# Designing an antibody Fv against UPF0147 protein KGY66_07345

A loop asparagine, just past the acidic end of a helix, was the most distinctive residue of this site on UPF0147 protein KGY66_07345, from a Thermoplasmatota archaeon. All structures and outcomes here were computed, and none was tested experimentally.

Target sequence: MTDVDEKLKDVCKLMDEIKEDNSIPRNIREGADECNELLLESNDELDVRIASSIFKLQDLADDPNIPLHGRTLIWNVISKLESIKEEESS

Starting Fv: VH: EVQLQQSGPELVKPGASVKMSCKASGYIFTLLDMHWVKQKPGQGLEWIGYIDPSNGETKYNEKFKGKATLTSDKSSSTAYMELSSLTSEDSAVYYCARGKSWKYWGQGTLVTVSA VL: DIVMTQSPATLSVTPGDRVSLSCRASQSIGLNLHWYRQKSHESPRLLIKYADLRDSGIPSRFSGSGSGSDFTLSINSVEPEDVGVYYCQNTNQLPWTFGSGTKLEIK

The predicted pose of the binder on its target:
């Protein structure tokens, strides 16, 4: 078990708040679930997986139907992914 | 919606070969490895191997080397498994599943080897 | 090859019971352990991934715990729809291996 896998798993747990919140539109909840799968299971390199997830999450945060608390959760996830990226590039 | 649609059941004779398919939709086919699993009637699950659709790279369980051949076609988003030199031990349901934690499985392809 | 040992082989319960299913790996697999339920004539369904992450759409009565070589799937109030065979799966190293399953049935 690597330290980075633990960090990614922790990010996925935070994203579970989006996936489990019925006040957030279904397309956004499904998009968050897709990001979890990309982070954990894609055959791309770690930096590509993180970048792709951030890009997708930014699109979800820009959805006009997303409530404020959902957008806040998405930006918290993005912030943690940026932190993981910085830690692993040094 | 992610779907993995497998080809229909096969009734074949010993010594023959069979090639089955798993058509993927609802995601980018090349992003995730495609795995194959065997389940004999009333028994557990056995991992056969995987293919990376982006480059065609395969890995096999040693038990299935020489028995199973995995291929894929990016243009049709379809993975294939060929089983050769069939015996009654190959009678099973064969599943495709994508990724590492298999949220999405095909519906299974029943292979029956009968003299 | 990593051997996955599940116990018990069969578990007969009454709806509402709290149950625990055990899965042990022959060597450490970290958190690379997934749980599936298979109902008769169906494909397996992912319940818990990476030891304790519940897959989306899975009822909260399902939870996973453990790490290394000793893992548990818990159902805090069994429902009739939970009947089936439960499998654990190692994905720490190739070949990927499954336990032999725990059959859950209602008395």
């Amino acid at each position: 078990m690597t330290d980075v896998d633990e960090k990614l798993k922790d990010v996925c747990k935070l994203m579970d708040e989006i996936k489990e919140d019925n006040s957030i539109p279904r397309n956004i909840r499904e998009g968050a679930d897709e990001c979890n799968e990309l982070l954990l299971e894609s055959n791309d390199e770690l930096d590509v997986r993180i970048a792709s997830s951030i890009f997708k999450l930014q699109d979800l945060a820009d959805d006009p139907n997303i409530p404020l608390h959902g957008r806040t959760l998405i930006w918290n996830v993005i912030s943690k992914l940026e932190s993981i990226k910085e830690e692993e590039s040094s | 919606e992610v779907q993995l649609q497998q080809s229909g059941p096969e009734l074949v004779k010993p010594g023959a070969s069979v090639k089955m398919s798993c058509k993927a939709s609802g995601y980018i086919f090349t992003l995730l490895d495609m795995h194959w699993v065997k389940q004999k009637p009333g028994q557990g699950l056995e991992w056969i191997g995987y293919i990376d659709p982006s480059n065609g790279e395969t890995k096999y369980n040693e038990k299935f080397k020489g028995k199973a051949t995995l291929t894929s076609d990016k243009s049709s988003s379809t993975a294939y498994m060929e089983l050769s030199s069939l015996t009654s031990e190959d009678s099973a349901v064969y599943y495709c599943a994508r990724g590492k934690s298999w949220k999405y499985w095909g519906q299974g392809t029943l292979v029956t080897v009968s003299a | 090859d990593i051997v996955m040992t599940q116990s018990p082989a069969t578990l007969s319960v009454t709806p509402g019971d709290r149950v625990s299913l055990s899965c042990r790996a022959s060597q450490s697999i970290g958190l690379n352990l997934h749980w599936y339920r298979q109902k008769s004539h169906e494909s397996p369904r992912l319940l818990i991934k990476y030891a304790d992450l519940r897959d989306s759409g899975i009822p909260s009565r399902f939870s996973g715990s453990g790490s290394g070589s000793d893992f548990t799937l818990s159902i805090n109030s069994v429902e009739p729809e939970d009947v089936g065979v439960y499998y654990c799966q190692n994905t720490n190293q190739l070949p990927w291996t499954f336990g032999s399953g725990t059959k859950l049935e209602i008395k």

Numbering runs sequentially along each chain, and binder residues are labelled heavy or light.

In the starting model, that asparagine, target Asn43, hydrogen-bonded with heavy Asp33, heavy Asp52 and the CDR-H1 backbone. CDR-H3 met target Glu37 and Glu41, while CDR-L2 lay against target Lys9 and Lys13. Each trial was built on and compared with the parent sequence, the best design up to that point.

## Trial 1: heavy L31G/D33N

Heavy L31G/D33N came out about level in the prediction, so the parent sequence stayed. Heavy Gly31 lost the leucine's packing against target Leu38 but kept the backbone hydrogen bond to target Asn43. Heavy Asn33, similar in shape to aspartate, also bonded to that asparagine. Preserving the polar contacts may have been enough.

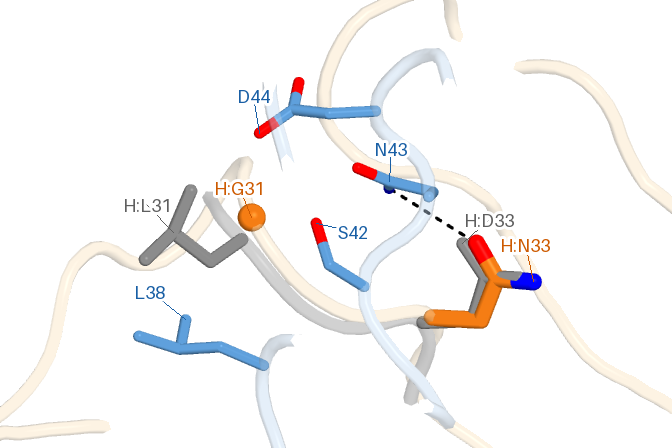
Heavy L31G/D33N near target Leu38 and Asn43, with old side chains gray, new ones orange and target residues blue. In every panel, a dashed line is a polar contact in that particular model; only those that persist from model to model count as bonds in the text.

## Trial 2: heavy D33T/D52Y

Heavy D33T/D52Y came out behind in the prediction and was dropped. Both aspartates had hydrogen-bonded to target Asn43, whereas their replacements only rested against it. A new bond from heavy Tyr52 to target Asp44 apparently did not make up for depriving the asparagine's amide of those partners.

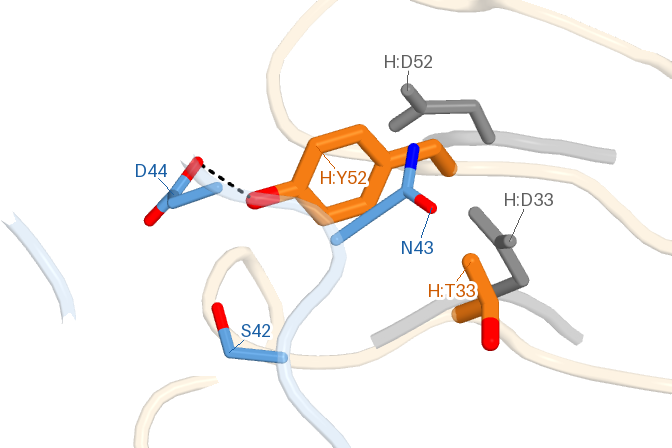
Heavy D33T/D52Y beside target Ser42, Asn43 and Asp44.

## Trial 3: heavy D52L/S101H

With heavy D52L/S101H, the design fell far behind the parent sequence. Heavy Asp52 had bonded to target Asn43, and heavy Ser101 had held target Glu41 through both backbone and side chain. Leucine has no polar group to offer, and histidine may have been too bulky, but the variant could not be placed reliably enough to check either idea.

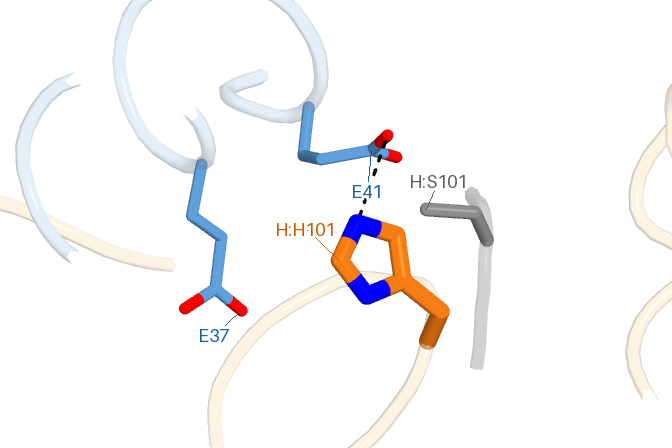
Heavy S101H with target Glu37 and Glu41.

## Trial 4: heavy D52Q/K100N/S101E

The prediction put heavy D52Q/K100N/S101E far behind, with no dependable binding geometry. In the parent sequence, heavy Asp52 had engaged target Asn43, while heavy Lys100 and Ser101 gripped target Glu41. Removing a positive charge and adding a negative one beside that glutamate plausibly caused repulsion, though no substitution was isolated.

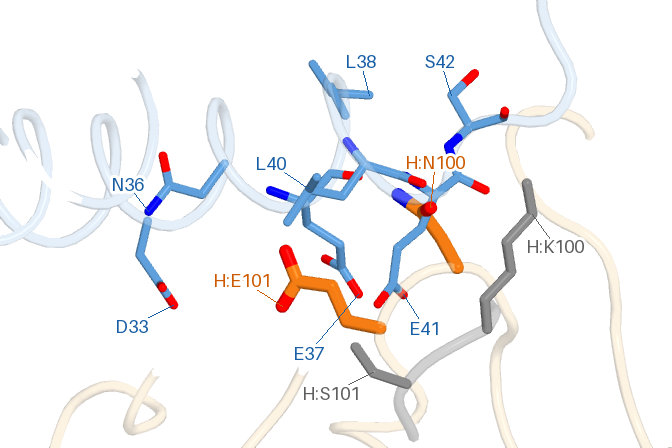
Heavy K100N/S101E, overlaid on the parent's pose, near target Glu37, Glu41 and Ser42.

## Trial 5: heavy S101A and light D52S/S56V

Heavy S101A with light D52S/S56V came out far behind, and its placement was uncertain. The substitutions removed the heavy Ser101 hydroxyl that bonded to target Glu41 and the light Asp52 charge that paired with target Lys9 and Lys13. Those losses seem likelier causes than the change at light Ser56, which had only grazed target Lys19 and Asp33.

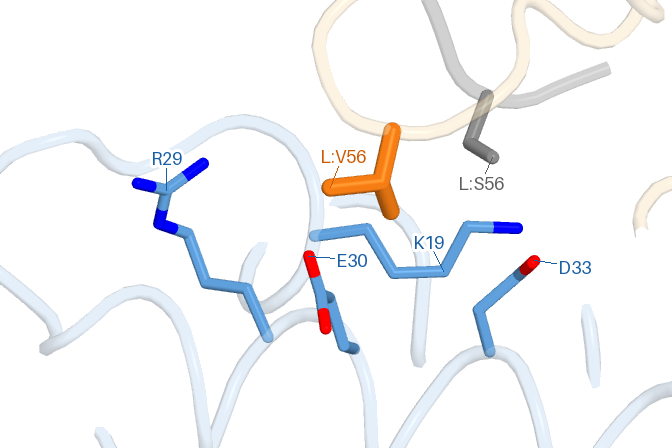
Light S56V near target Lys19 and Asp33.

## Trial 6: heavy R98H and light A51D

Heavy R98H plus light A51D finished behind in the prediction. Heavy Arg98 had formed a salt bridge with target Glu37, which a shorter, mostly neutral histidine would struggle to keep. Light Ala51 had merely brushed target Lys9. With no trustworthy model of the new complex, that explanation remained tentative.

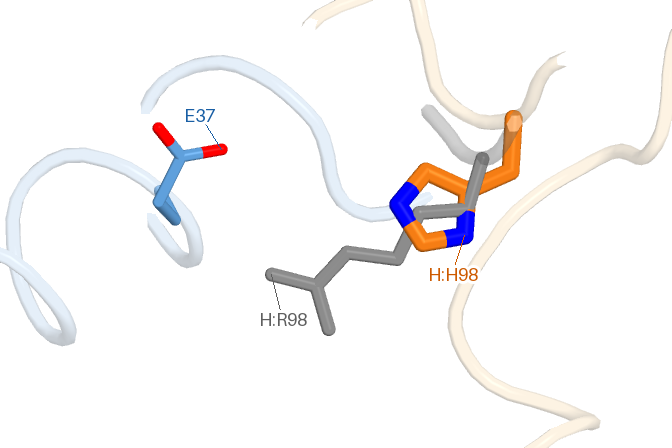
Heavy R98H and target Glu37.

## Trial 7: heavy D52P/S101A and light Y50M

Heavy D52P/S101A with light Y50M landed far behind and gave no reliable pose. Light Tyr50 had packed against target Lys9 and Leu40 and, like heavy Ser101, hydrogen-bonded to target Glu41. Both hydroxyls disappeared, along with the heavy Asp52 carboxylate facing target Asn43, so several anchors probably weakened together.

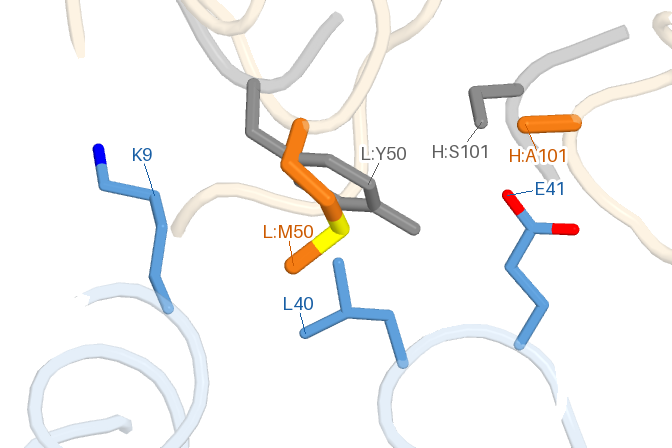
Light Y50M and heavy S101A around target Lys9, Leu40 and Glu41.

## Trial 8: heavy D33L

Heavy D33L came out behind in the prediction. Leucine packed against target Asn43 where aspartate had hydrogen-bonded, and a new salt bridge between heavy Lys103 and target Asp33 did not compensate. Together with the asparagine and threonine variants, this suggested that heavy position 33 needed to make the hydrogen bond as well as fill the space.

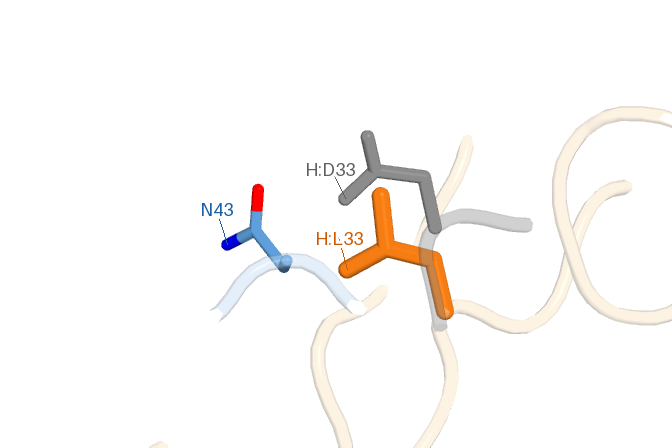
Heavy D33L next to target Asn43.

## Trial 9: heavy D52L

On its own, heavy D52L trailed the parent sequence. The hydrogen bond to target Asn43 gave way to a glancing contact with target Asp44, again pointing to a need for polar partners here. The setback was smaller than in trial 3, implying that heavy S101H had added to that loss.

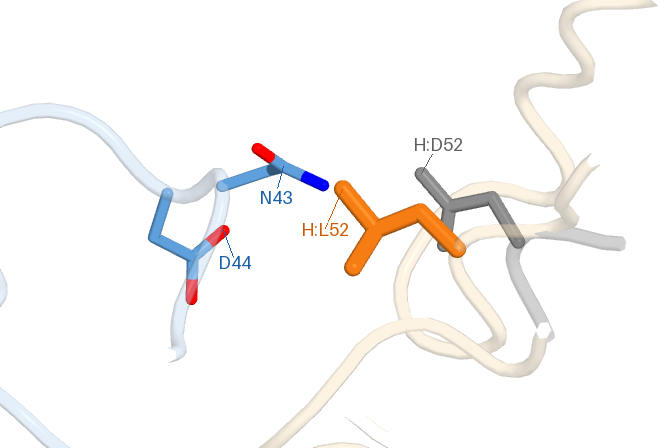
Heavy D52L beside target Asn43 and Asp44.

## Trial 10: heavy K103Y and light Y50P/S56Y

Heavy K103Y with light Y50P/S56Y came out far behind, leaving the binder's position unresolved. Heavy Lys103 and light Ser56 had made little or no steady contact, so suspicion fell on light Y50P, without proof. Proline removed the ring lying against target Lys9 and Leu40 and could also have distorted the loop.

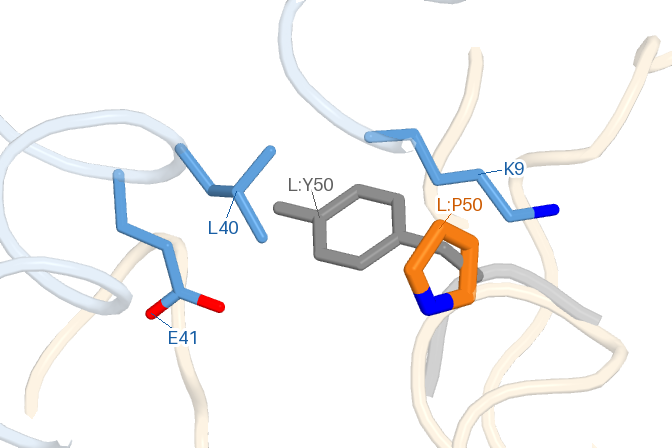
Light Y50P, superimposed on the parent's pose, with target Lys9, Leu40 and Glu41.

## Trial 11: heavy L31A

Heavy L31A ended roughly even in the prediction, and the starting design remained the parent sequence. Leucine had packed on target Leu38 and made a backbone bond to target Asn43, while alanine only skimmed that region. A large side chain seemed dispensable here, although a salt bridge gained between heavy Lys103 and target Asp33 may have masked a cost.

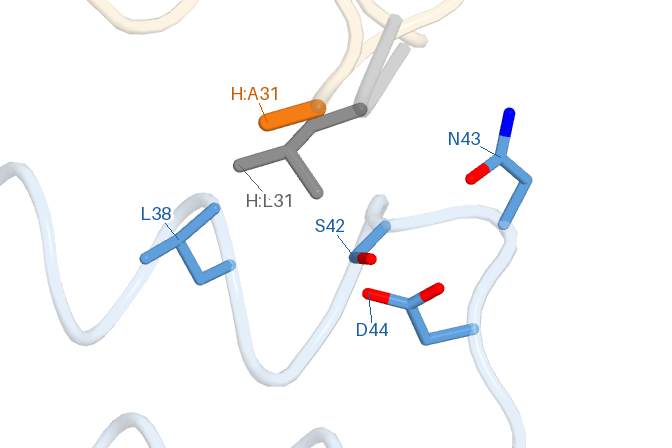
Heavy L31A near target Leu38, Ser42 and Asn43.

## Trial 12: heavy L31V/L32F

Heavy L31V/L32F came out ahead in the prediction and became the parent sequence. Heavy Val31 kept the backbone bond to target Asn43 and traded packing on target Leu38 for packing and a backbone hydrogen bond at target Ser42. Heavy Phe32 covered target Glu41 and Ser42, where leucine had reached only the glutamate.

Elsewhere, heavy Tyr104 gained a hydrogen bond to target Glu37, and heavy Lys100 came near the similarly charged target Arg49. A closer fit around the helix end may explain the gain, but the credit belongs to the pair.

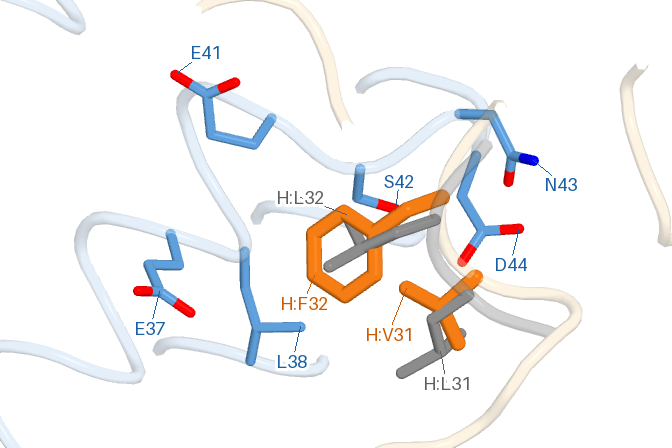
Heavy L31V/L32F against target Leu38, Glu41, Ser42 and Asn43.

## Trial 13: heavy K103R

Heavy K103R moved the design ahead and was carried forward. In the parent sequence, the lysine bridged to target Asp33. Arginine bridged to both target Asp33 and Glu37 and packed against the latter, as its broad guanidinium group can span neighboring carboxylates. That apparently outweighed its proximity to target Lys19 and the loss of hydrogen bonds from heavy Tyr104 and light Ser56 to those acids.

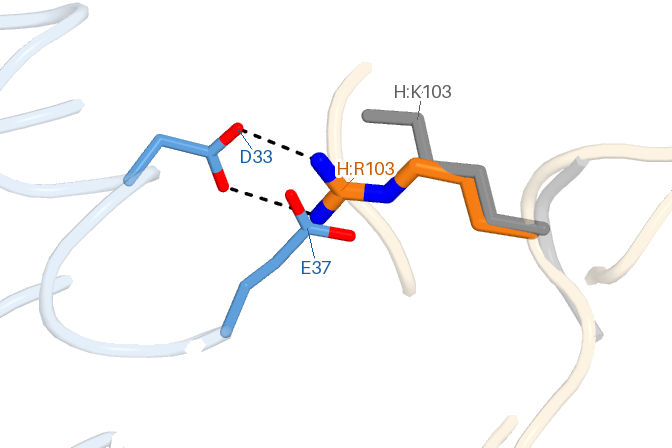
Heavy K103R with target Asp33 and Glu37.

## Trial 14: heavy R103N and light K49R

The prediction placed heavy R103N with light K49R behind. Heavy Asn103 offered only a hydrogen bond to target Glu37 in place of arginine's salt bridges. Light Arg49 bridged to target Glu37 and Glu41 and packed on target Leu40, where lysine had made scant contact. Relocating the arginine seemed a poor trade, perhaps because target Asp33 lost its partner.

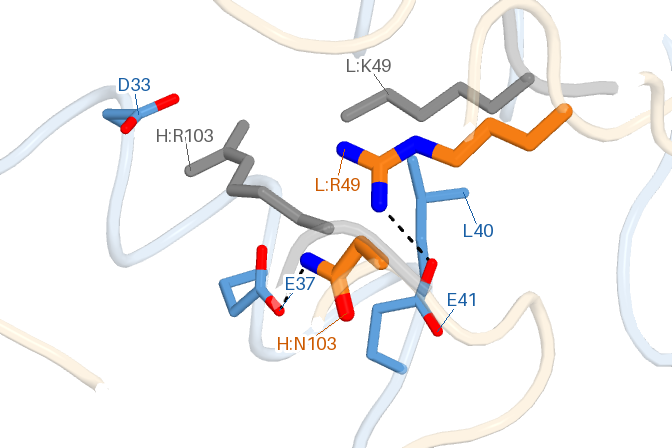
Light K49R and heavy R103N among target Asp33, Glu37, Leu40 and Glu41.

## Trial 15: light Y50L/D52N

Light Y50L/D52N came out behind, and the modelled binder shifted. Light Tyr50 and Asp52 had engaged target Lys9, Lys13, Leu40 and Glu41. Light Leu50 instead lay against target Lys19 and Glu20, light Asn52 lay against target Arg26, and both bonded to target Arg29. The ring and charge together had probably helped set the original orientation.

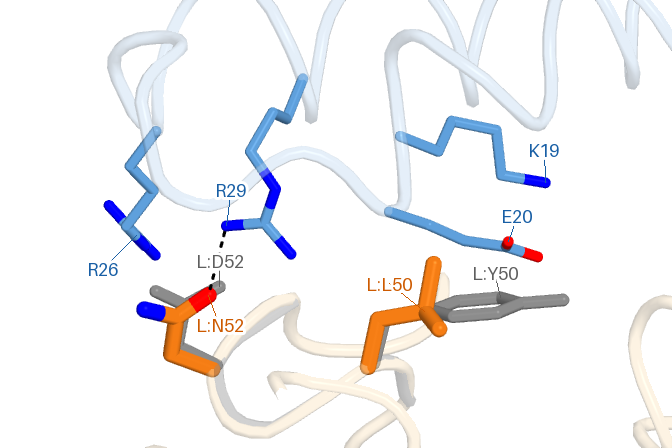
Light Y50L/D52N near target Lys19, Glu20, Arg26 and Arg29, with the parent overlaid on the new pose.

## Trial 16: light D52Y

Light D52Y fell behind in the prediction. The salt bridges to target Lys9 and Lys13 vanished and the pose moved, with tyrosine bonding to target Asp10 and leaning on target Lys13. This single substitution suggested that the lysines were better served by a negative charge than by a larger neutral group.

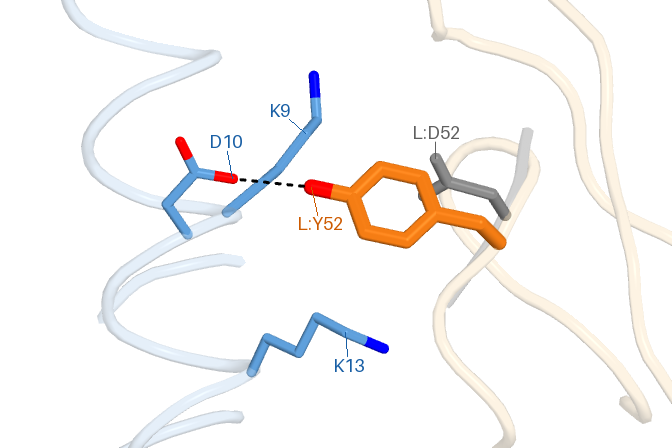
Light D52Y beside target Lys9, Asp10 and Lys13.

## Trial 17: heavy D33N and light L31V/N32R

Heavy D33N with light L31V/N32R came out ahead and became the parent sequence. Light Asn32 had lacked a steady contact, but in a shifted pose arginine formed salt bridges with target Asp3 and Asp5. Light Val31 packed on target Asp5 and Glu6, where leucine had met target Glu6 and Lys9. Heavy Asn33 preserved the bond to target Asn43. Matching the target's acidic N-terminal stretch is an appealing explanation, although the arginine was never tested alone.

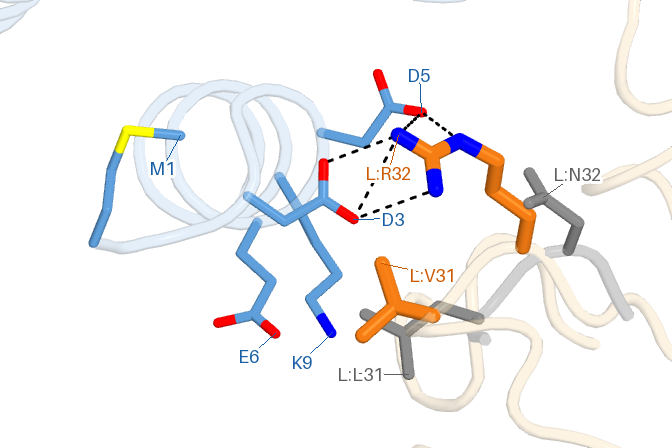
Light L31V/N32R near target Asp3, Asp5, Glu6 and Lys9.

## Trial 18: heavy V31L and light N92D

Heavy V31L plus light N92D finished ahead in the prediction and was kept. The restored heavy Leu31 retained backbone bonds to target Ser42 and Asn43 but lost valine's packing on the serine. Light position 92 had no steady target contact before or after. The contacts did not explain this gain.

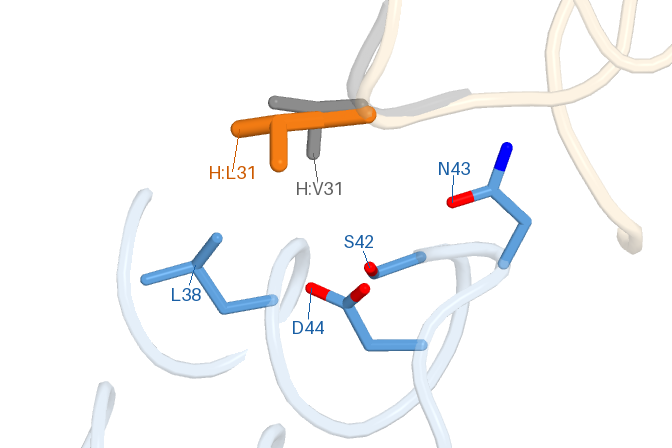
Heavy V31L near target Leu38, Ser42 and Asn43.

## The final design

The best design came from trial 18 and stood far ahead of the start, with a confidently predicted interface. Its net substitutions were heavy L32F/D33N/K103R and light L31V/N32R/N92D.

Final Fv: VH: EVQLQQSGPELVKPGASVKMSCKASGYIFTLFNMHWVKQKPGQGLEWIGYIDPSNGETKYNEKFKGKATLTSDKSSSTAYMELSSLTSEDSAVYYCARGKSWRYWGQGTLVTVSA VL: DIVMTQSPATLSVTPGDRVSLSCRASQSIGVRLHWYRQKSHESPRLLIKYADLRDSGIPSRFSGSGSGSDFTLSINSVEPEDVGVYYCQNTDQLPWTFGSGTKLEIK

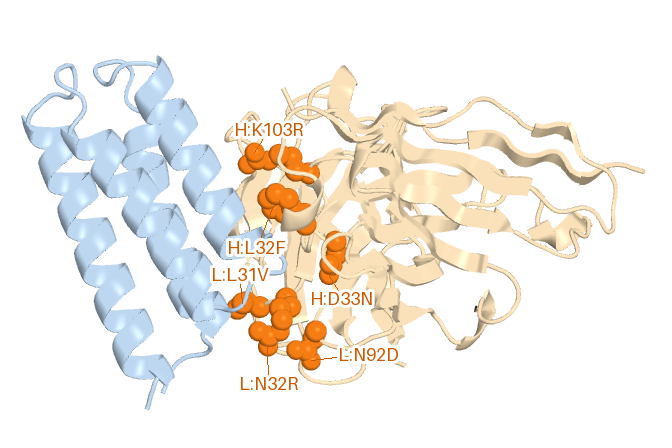
The whole final complex, with the target pale blue, the binder pale orange and side chains that differ from the start as orange spheres.

## What this target wants from a binder

The predictions favored compact hydrogen-bonding partners around target Asn43: aspartate or asparagine at heavy position 33 and aspartate at heavy position 52. Heavy position 31 worked largely through its backbone and tolerated several sizes, while heavy Phe32 belonged to a favored pair of substitutions.

They also favored matching charges. Heavy Arg98 and Arg103 served the acidic patch of target Asp33 and Glu37, light Asp52 paired with target Lys9 and Lys13, and light Arg32 probably helped at target Asp3 and Asp5. The small hydroxyl of heavy Ser101 at target Glu41 and the ring of light Tyr50 against target Lys9 and Leu40 looked worth preserving, though both were only changed alongside other residues.

The changes to avoid, on this computed evidence, were trading hydrogen bonds to target Asn43 for mere packing, neutralizing established salt bridges, and replacing several anchors at once.